A leucine at the very end of the target's chain is the most distinctive residue of this site, offering both a greasy side chain and a backbone open to hydrogen bonds. The target is an mRNA interferase from Chloroflexota, and the binder is a 119-residue nanobody.

Target: MARAPLRGEVWTVDLSPTRGDEQDLIRPAVVISSDSFNRSAAGLVMVLPVTRTRREIPFHVEVRPPEGGLRSTSYVLCDQIRTVAKERLGARRGEIAAMTMNRVAERLRVLLEL

Starting design: QVKLQESGGGLVQPGGSLRLSCASSVPISDFIAMGWYRQAPGKQRELVAGIVLDEYINYADSVKGRFTISRDDAKNTVFLQMNSLTTEDTAVYYCNAVALERGRLVRYWGQGTQVTVSS

Structure prediction before any mutation:
Amino acid sequence: MARAPLRGEVWTVDLSPTRGDEQDLIRPAVVISSDSFNRSAAGLVMVLPVTRTRREIPFHVEVRPPEGGLRSTSYVLCDQIRTVAKERLGARRGEIAAMTMNRVAERLRVLLEL
Amino acid sequence: QVKLQESGGGLVQPGGSLRLSCASSVPISDFIAMGWYRQAPGKQRELVAGIVLDEYINYADSVKGRFTISRDDAKNTVFLQMNSLTTEDTAVYYCNAVALERGRLVRYWGQGTQVTVSS
């Protein structure tokens, strides 16, 4: 059995299915769920999608290569939390730095009013 | 279904200490965030302390250095250690948790526990 993903890791994630399209939507995502949750019998992880599209939204955190195994400047979409089955995780790309996770956590803090 | 139950409140003299507990009916690792809020009579509920992604902690300025939030995942419990209490800390203290359920953020509240600081 493959090892459970860890918080801060970047994985490719199958974010399909989409209605009627049948096309796989595979993109990088940052794992944010705890190591305990990731190992749990739920079989789920919580992730933030990553995009190359800059939209100047305050809740998007910029990541520059080679951080996270990313090949171009990318943005962690802190306002788009997704829960996915672990089987939708593909390849591990790397991990983001602790300082970047701090920025992610700060954006989440604001979104959650904590 | 998620239930949060606070305990540990009571009457204490200024300068004293109390430890609040918030027991969860589900594993606290299931939550994106947990925190403590308080509401004094006639005032709006305000954040006291929060913990995001089980390790990123924030405190209201009025309690920094005096209050400490912590968690025990094995007991499904979050704590608030309150030291050097003043009468300004008198309030009902509420536990709060945020989960992601089917793509939606869902907020759960406890019933509250009274903390009264008086000489």

All structures and binding effects here are model predictions, and experiments might show otherwise. Numbering is sequential along each chain, with no antibody scheme.

That leucine, target L114, initially lies against binder A33 in CDR1, V52 in CDR2 and framework residues Y37 and L47. CDR2 also meets target R7 and a helix, while CDR3 reaches target I81, R82 and L112. Each mutant is built on and compared with the parent, the best design so far.

Problem: Would G50A/L53S/N58R bind the target any differently from the parent?

Solution: Yes, far more weakly, the model predicts. In the parent, binder G50 grazes target L114, while binder L53 rests on target I32 and L108 and hydrogen-bonds through its backbone to R7. Binder N58 meets target R109 and the L114 backbone. The mutant has no reliable bound structure, so lost hydrophobic contact and repulsion between arginines are only possible causes.

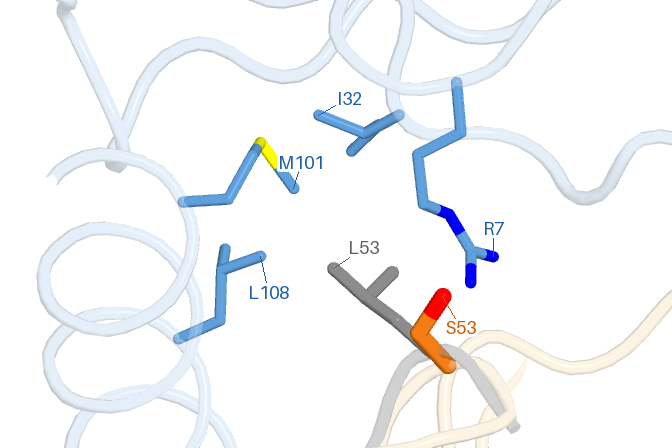
L53S is overlaid on the parent's pose near target R7, I32 and L108, with the old side chain gray, the new one orange and target residues blue. The close-ups each come from a single predicted structure, whose polar contacts are dashed; the text follows the consensus of the predictions, so the two can differ.

Problem: Does S29D/A33L make the binder stick better to the target?

Solution: No, it makes predicted binding much worse. Binder S29 only brushes target S34, S36 and F37, whereas binder A33 sits against target L114. Leucine may be too bulky there, but the mutant's placement is uncertain and neither change is isolated.

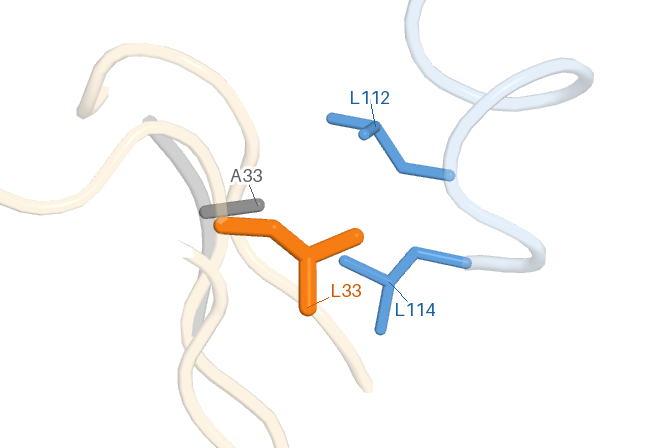
A33L is overlaid on the parent's pose beside target L112 and L114.

Problem: In the model, does G35F/E55D tighten or loosen the complex?

Solution: It loosens the modelled complex greatly, leaving no dependable arrangement. Binder G35 just reaches target L114, and a phenyl ring may not fit in its place. Aspartate keeps the charge of binder E55 but shortens the side chain that forms a salt bridge with target R7.

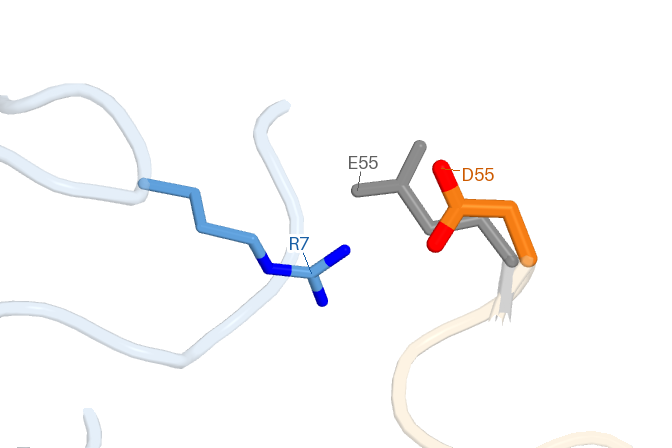
E55D is overlaid on the parent's pose beside target R7.

Problem: Is L53V/Y56N a weaker or stronger partner for the target?

Solution: Far weaker, by prediction. Valine has less reach than binder L53 toward target I32 and L108, and asparagine lacks the ring that binder Y56 lays on target N102 and A105. Poorer coverage of the helix is plausible, though the new contacts cannot be trusted.

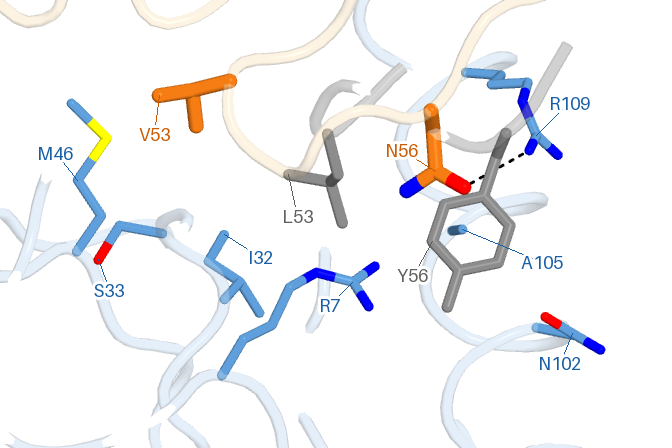
L53V/Y56N is shown with target R7, I32, N102 and A105.

Problem: Would S29V/L105A alter how the binder holds the target?

Solution: Yes, the expected hold is much weaker, with no clear binding position. Binder S29 makes only glancing contact, but L105 in CDR3 leans on target L112. Trimming it to alanine probably sacrifices that hydrophobic pairing, although the valine could also contribute.

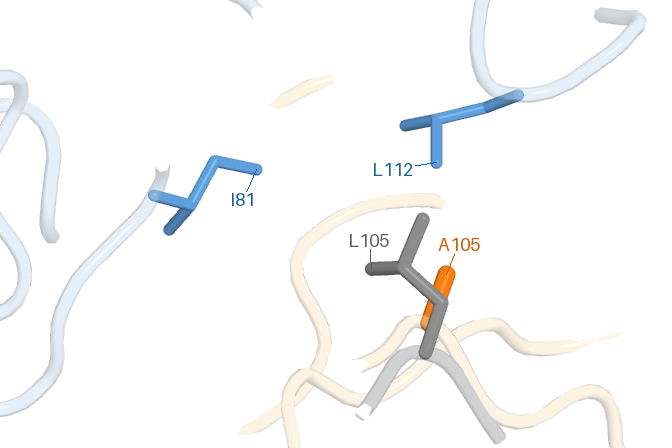
L105A is overlaid on the parent's pose near target I81 and L112.

Problem: Does S29G/L53A/Y56F improve binding?

Solution: No, computed binding is far worse, and the model cannot settle on a complex. Alanine removes most of the side chain that binder L53 sets against target I32 and L108. That seems more drastic than losing the hydroxyl of binder Y56 or the light contacts of S29, but the effects cannot be separated.

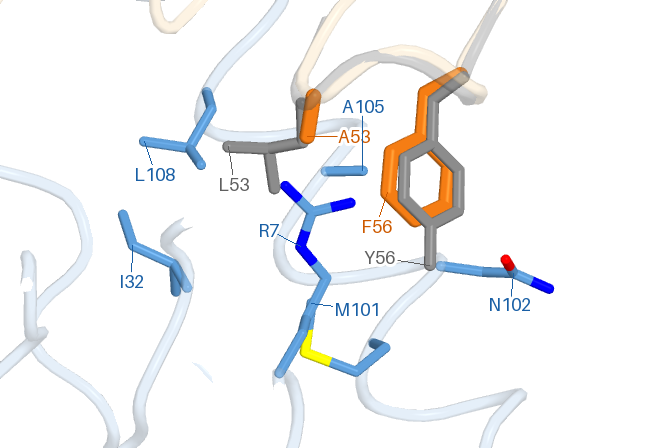
L53A and Y56F are overlaid on the parent's pose near target I32, N102, A105 and L108.

Problem: Does D30N/D54E/E55R tighten or loosen the modelled complex?

Solution: It tightens the modelled complex, and this mutant becomes the parent. Binder E54 keeps the salt bridge that aspartate makes with target R7, and its longer chain also lies against target R7 and S34. Binder N30, like D30, skims target F37 and M46. Binder R55 trades a salt bridge for a like charge near target R7, which looks unfavorable. The contacts suggest E54 as the source of the gain without proving it.

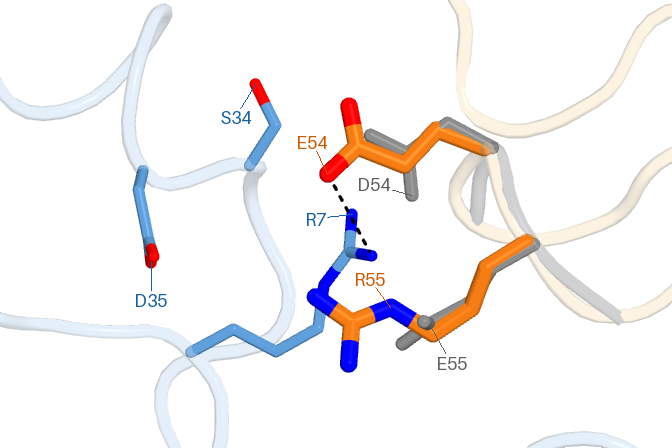
D54E and E55R are shown with target R7, S34 and D35.

Problem: Is I32T/L53F/Y56K a weaker or stronger partner than the parent?

Solution: Much weaker, the prediction suggests, with no trustworthy placement. Threonine brings polarity where binder I32 meets target M46 and L112. Phenylalanine may crowd the space that binder L53 fills beside target L108, and lysine replaces the ring lying on target N102 and A105. Any of these could be responsible.

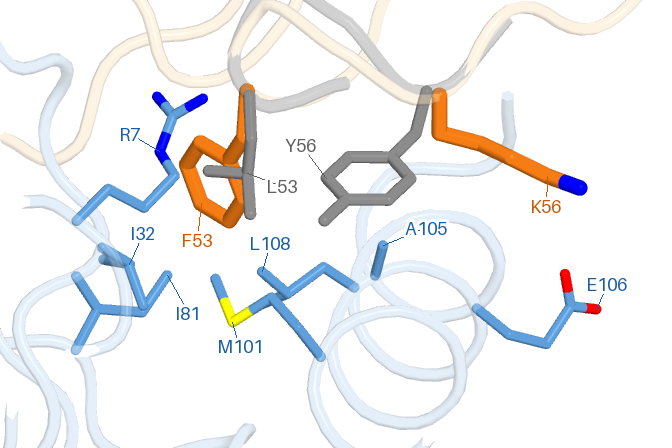
L53F and Y56K are overlaid on the parent's pose near target R7, I32, A105 and L108.

Problem: Would R107K bind any differently from the parent?

Solution: No, predicted binding is essentially the same, and the parent stays. Both side chains at this CDR3 position hydrogen-bond to the backbone of target L112, which may explain the tolerance. Lysine adds a salt bridge with target E113, to no evident benefit.

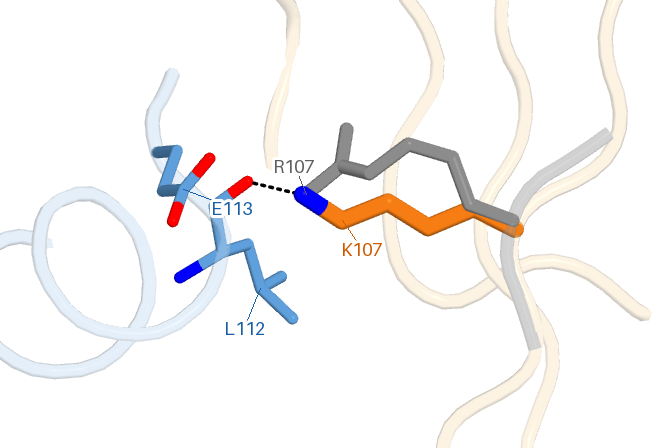
R107K is shown with target L112 and E113.

Problem: Does R55E/L100F help the binder stick to the target?

Solution: No, modelled binding is much worse, and the bound geometry is unresolved. Binder L100 fits against target I81, R82 and T83, where a rigid ring may be awkward. R55E removes a like charge near target R7 and restores the starting residue, so suspicion leans toward L100F, though that glutamate now has a different neighbor in binder E54.

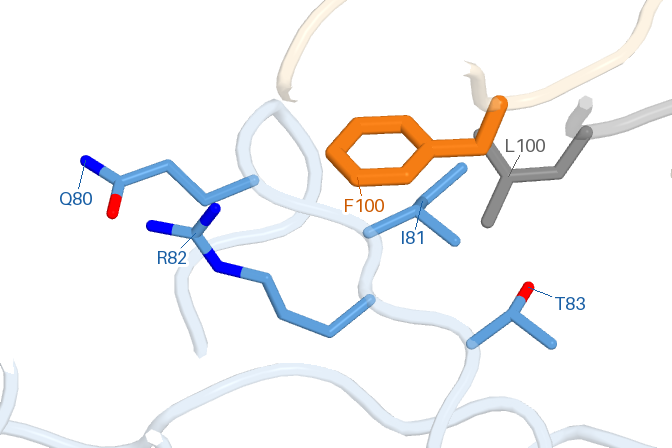
L100F is shown with target Q80, I81, R82 and T83.

Problem: In the model, is the complex tighter or looser with I32T/R55S/L105I?

Solution: The modelled complex is far looser and its structure unreliable. Binder I32 and L105 both contact target L112, so making one polar and reshaping the other may spoil a shared hydrophobic patch. Serine removes the positive charge beside target R7, with unknown effect.

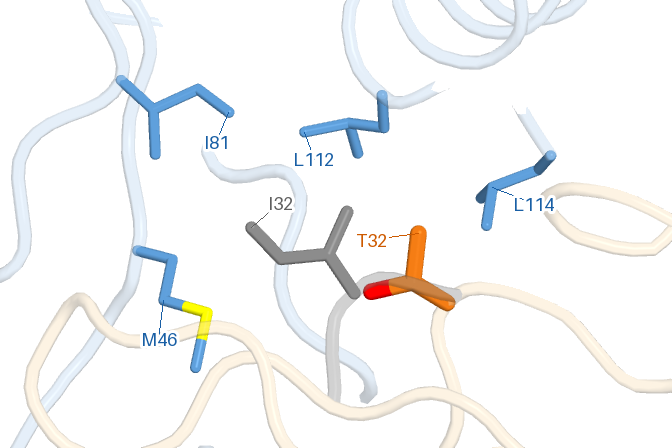
I32T is shown with target M46, I81, L112 and L114.

Problem: Does N30A/L53T make a weaker or stronger partner?

Solution: A far weaker one, by computation, with no convincing fit. Binder N30 has little contact with target F37 and M46 to lose. The likelier cause is placing a short, polar threonine where binder L53 meets the hydrophobic target residues I32 and L108.

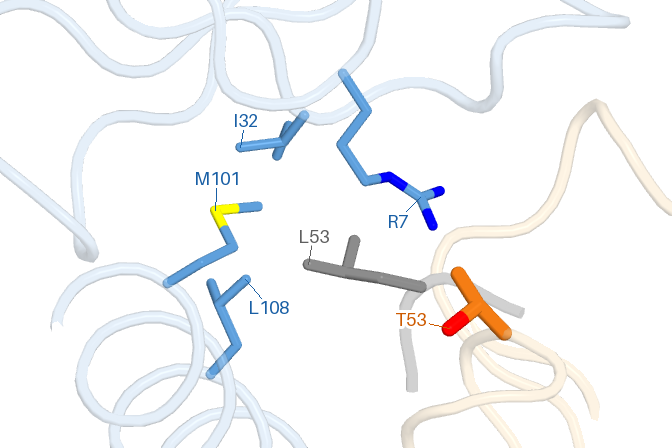
L53T is overlaid on the parent's pose near target R7, I32, M101 and L108.

Problem: Would L53T/N58W make any difference to binding?

Solution: Yes, binding is expected to be much weaker. Binder L53 again gives way to threonine, while bulky tryptophan replaces the asparagine against target R109. The new contacts are uncertain, but the change shared with the previous mutant adds to the suspicion that leucine matters.

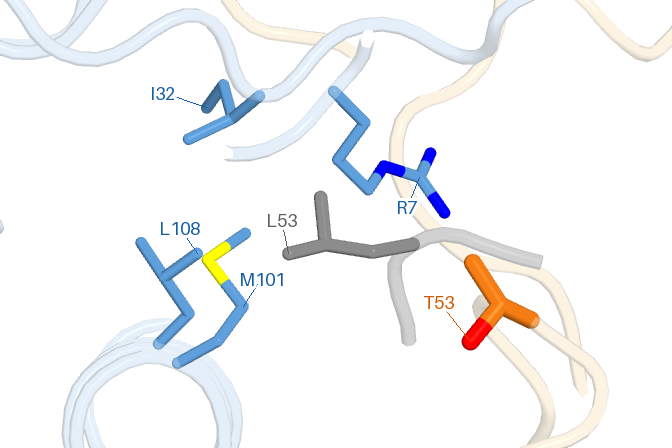
L53T is laid onto the parent's pose among target R7, I32, M101 and L108.

Problem: Does the binder stick better with S29F/N30D/R107K?

Solution: No, predicted binding is worse. Binder positions 29 and 30 go from light contact to resting on target F37, with F29 also against target S36. Binder K107 keeps the hydrogen bond to the target L112 backbone. However, the unchanged binder I32 loses its packing against target L112, which may outweigh the additions.

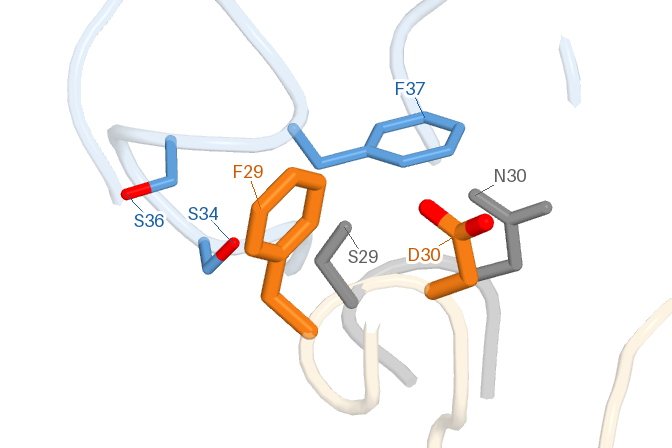
S29F and N30D are shown with target S34, S36 and F37.

Problem: Does V52I tighten or loosen the computed complex?

Solution: Neither; computed binding is about the same, so valine stays. Isoleucine preserves the contacts of binder V52 with target R109 and L114 and also reaches L108. There seems to be room for the extra carbon but little reward.

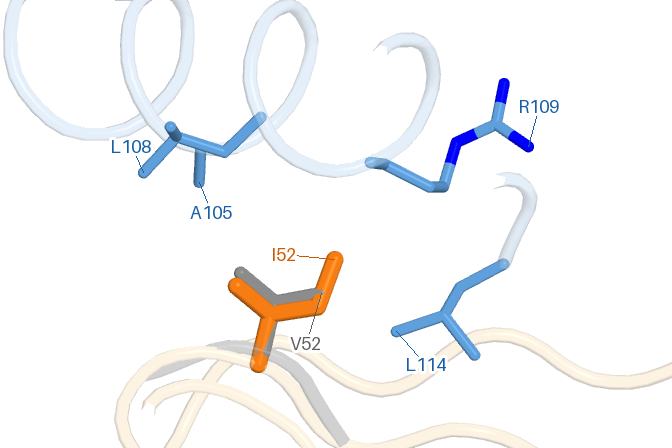
V52I is shown with target A105, L108, R109 and L114.

Problem: Is I32L/R55W a weaker or stronger partner for the target?

Solution: Stronger, it appears from the prediction, and it becomes the parent. Binder W55 removes the like charge beside target R7, spreads over R7, M101 and A105, and hydrogen-bonds to N102. Binder L32 keeps contact with target M46 but loses L112. Elsewhere, binder L53 gains target A105, and binder S29 and Y56 hydrogen-bond to target S36 and E106, respectively. A broad, uncharged ring plausibly suits this surface, although neither change is tested alone.

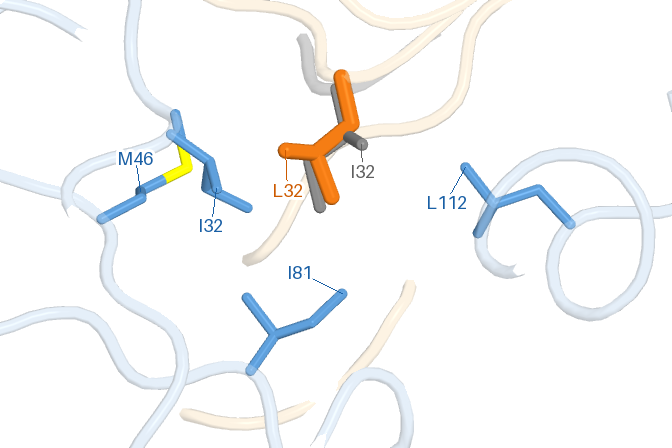
Binder I32L is shown with target I32, M46, I81 and L112.

Problem: Would A33G bind the target any differently from the parent?

Solution: Yes, more strongly in the model, and the change is kept. Where alanine presses on target L114, glycine only grazes L112 and L114. Binder L32 and V98 now settle against target L112, although binder Y37 and L100 lose packing against target L114 and T83, respectively. Removing the methyl group may let neighboring side chains close around target L112, which also fits the poor prediction for the mutant containing A33L.

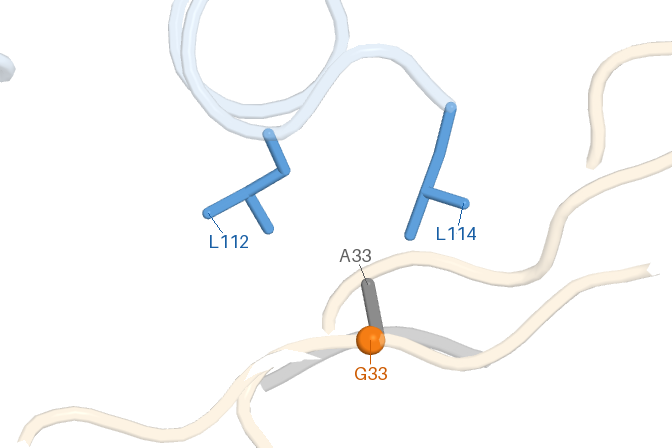
A33G is shown with target L112 and L114.

The best design overall is D30N/I32L/A33G/D54E/E55W, which has a confidently modelled interface and is predicted to bind far better than the start.

Final design: QVKLQESGGGLVQPGGSLRLSCASSVPISNFLGMGWYRQAPGKQRELVAGIVLEWYINYADSVKGRFTISRDDAKNTVFLQMNSLTTEDTAVYYCNAVALERGRLVRYWGQGTQVTVSS

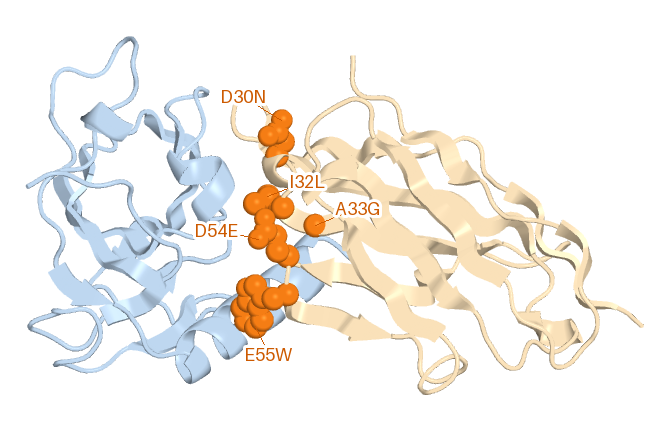
The whole final complex shows the target in pale blue and the binder in pale orange, with side chains that differ from the start as orange spheres.

The predictions favor a hydrophobic cradle for the target's tail, with binder L32, V52, V98 and L105 around target L112, and binder L47 and V52 against target L114. Binder Y37, N58 and R107 hydrogen-bond to the tail's backbone, and R107 also pairs with target E113. Nearby, binder L100 covers target I81 and R82. Glycine is preferred at binder position 33, while isoleucine at 52 or lysine at 107 is tolerated.

Around target R7 and the helix, the predictions favor leucine at binder position 53 against target A105 and L108, an acid at 54 for the R7 salt bridge, and aromatic rings at 55 and 56. They argue against replacing binder L53, adding bulk at 33, 35 or 100, making 32 polar, or altering L105. These cautions come from mutants with several changes, so the blame on any one position remains an inference.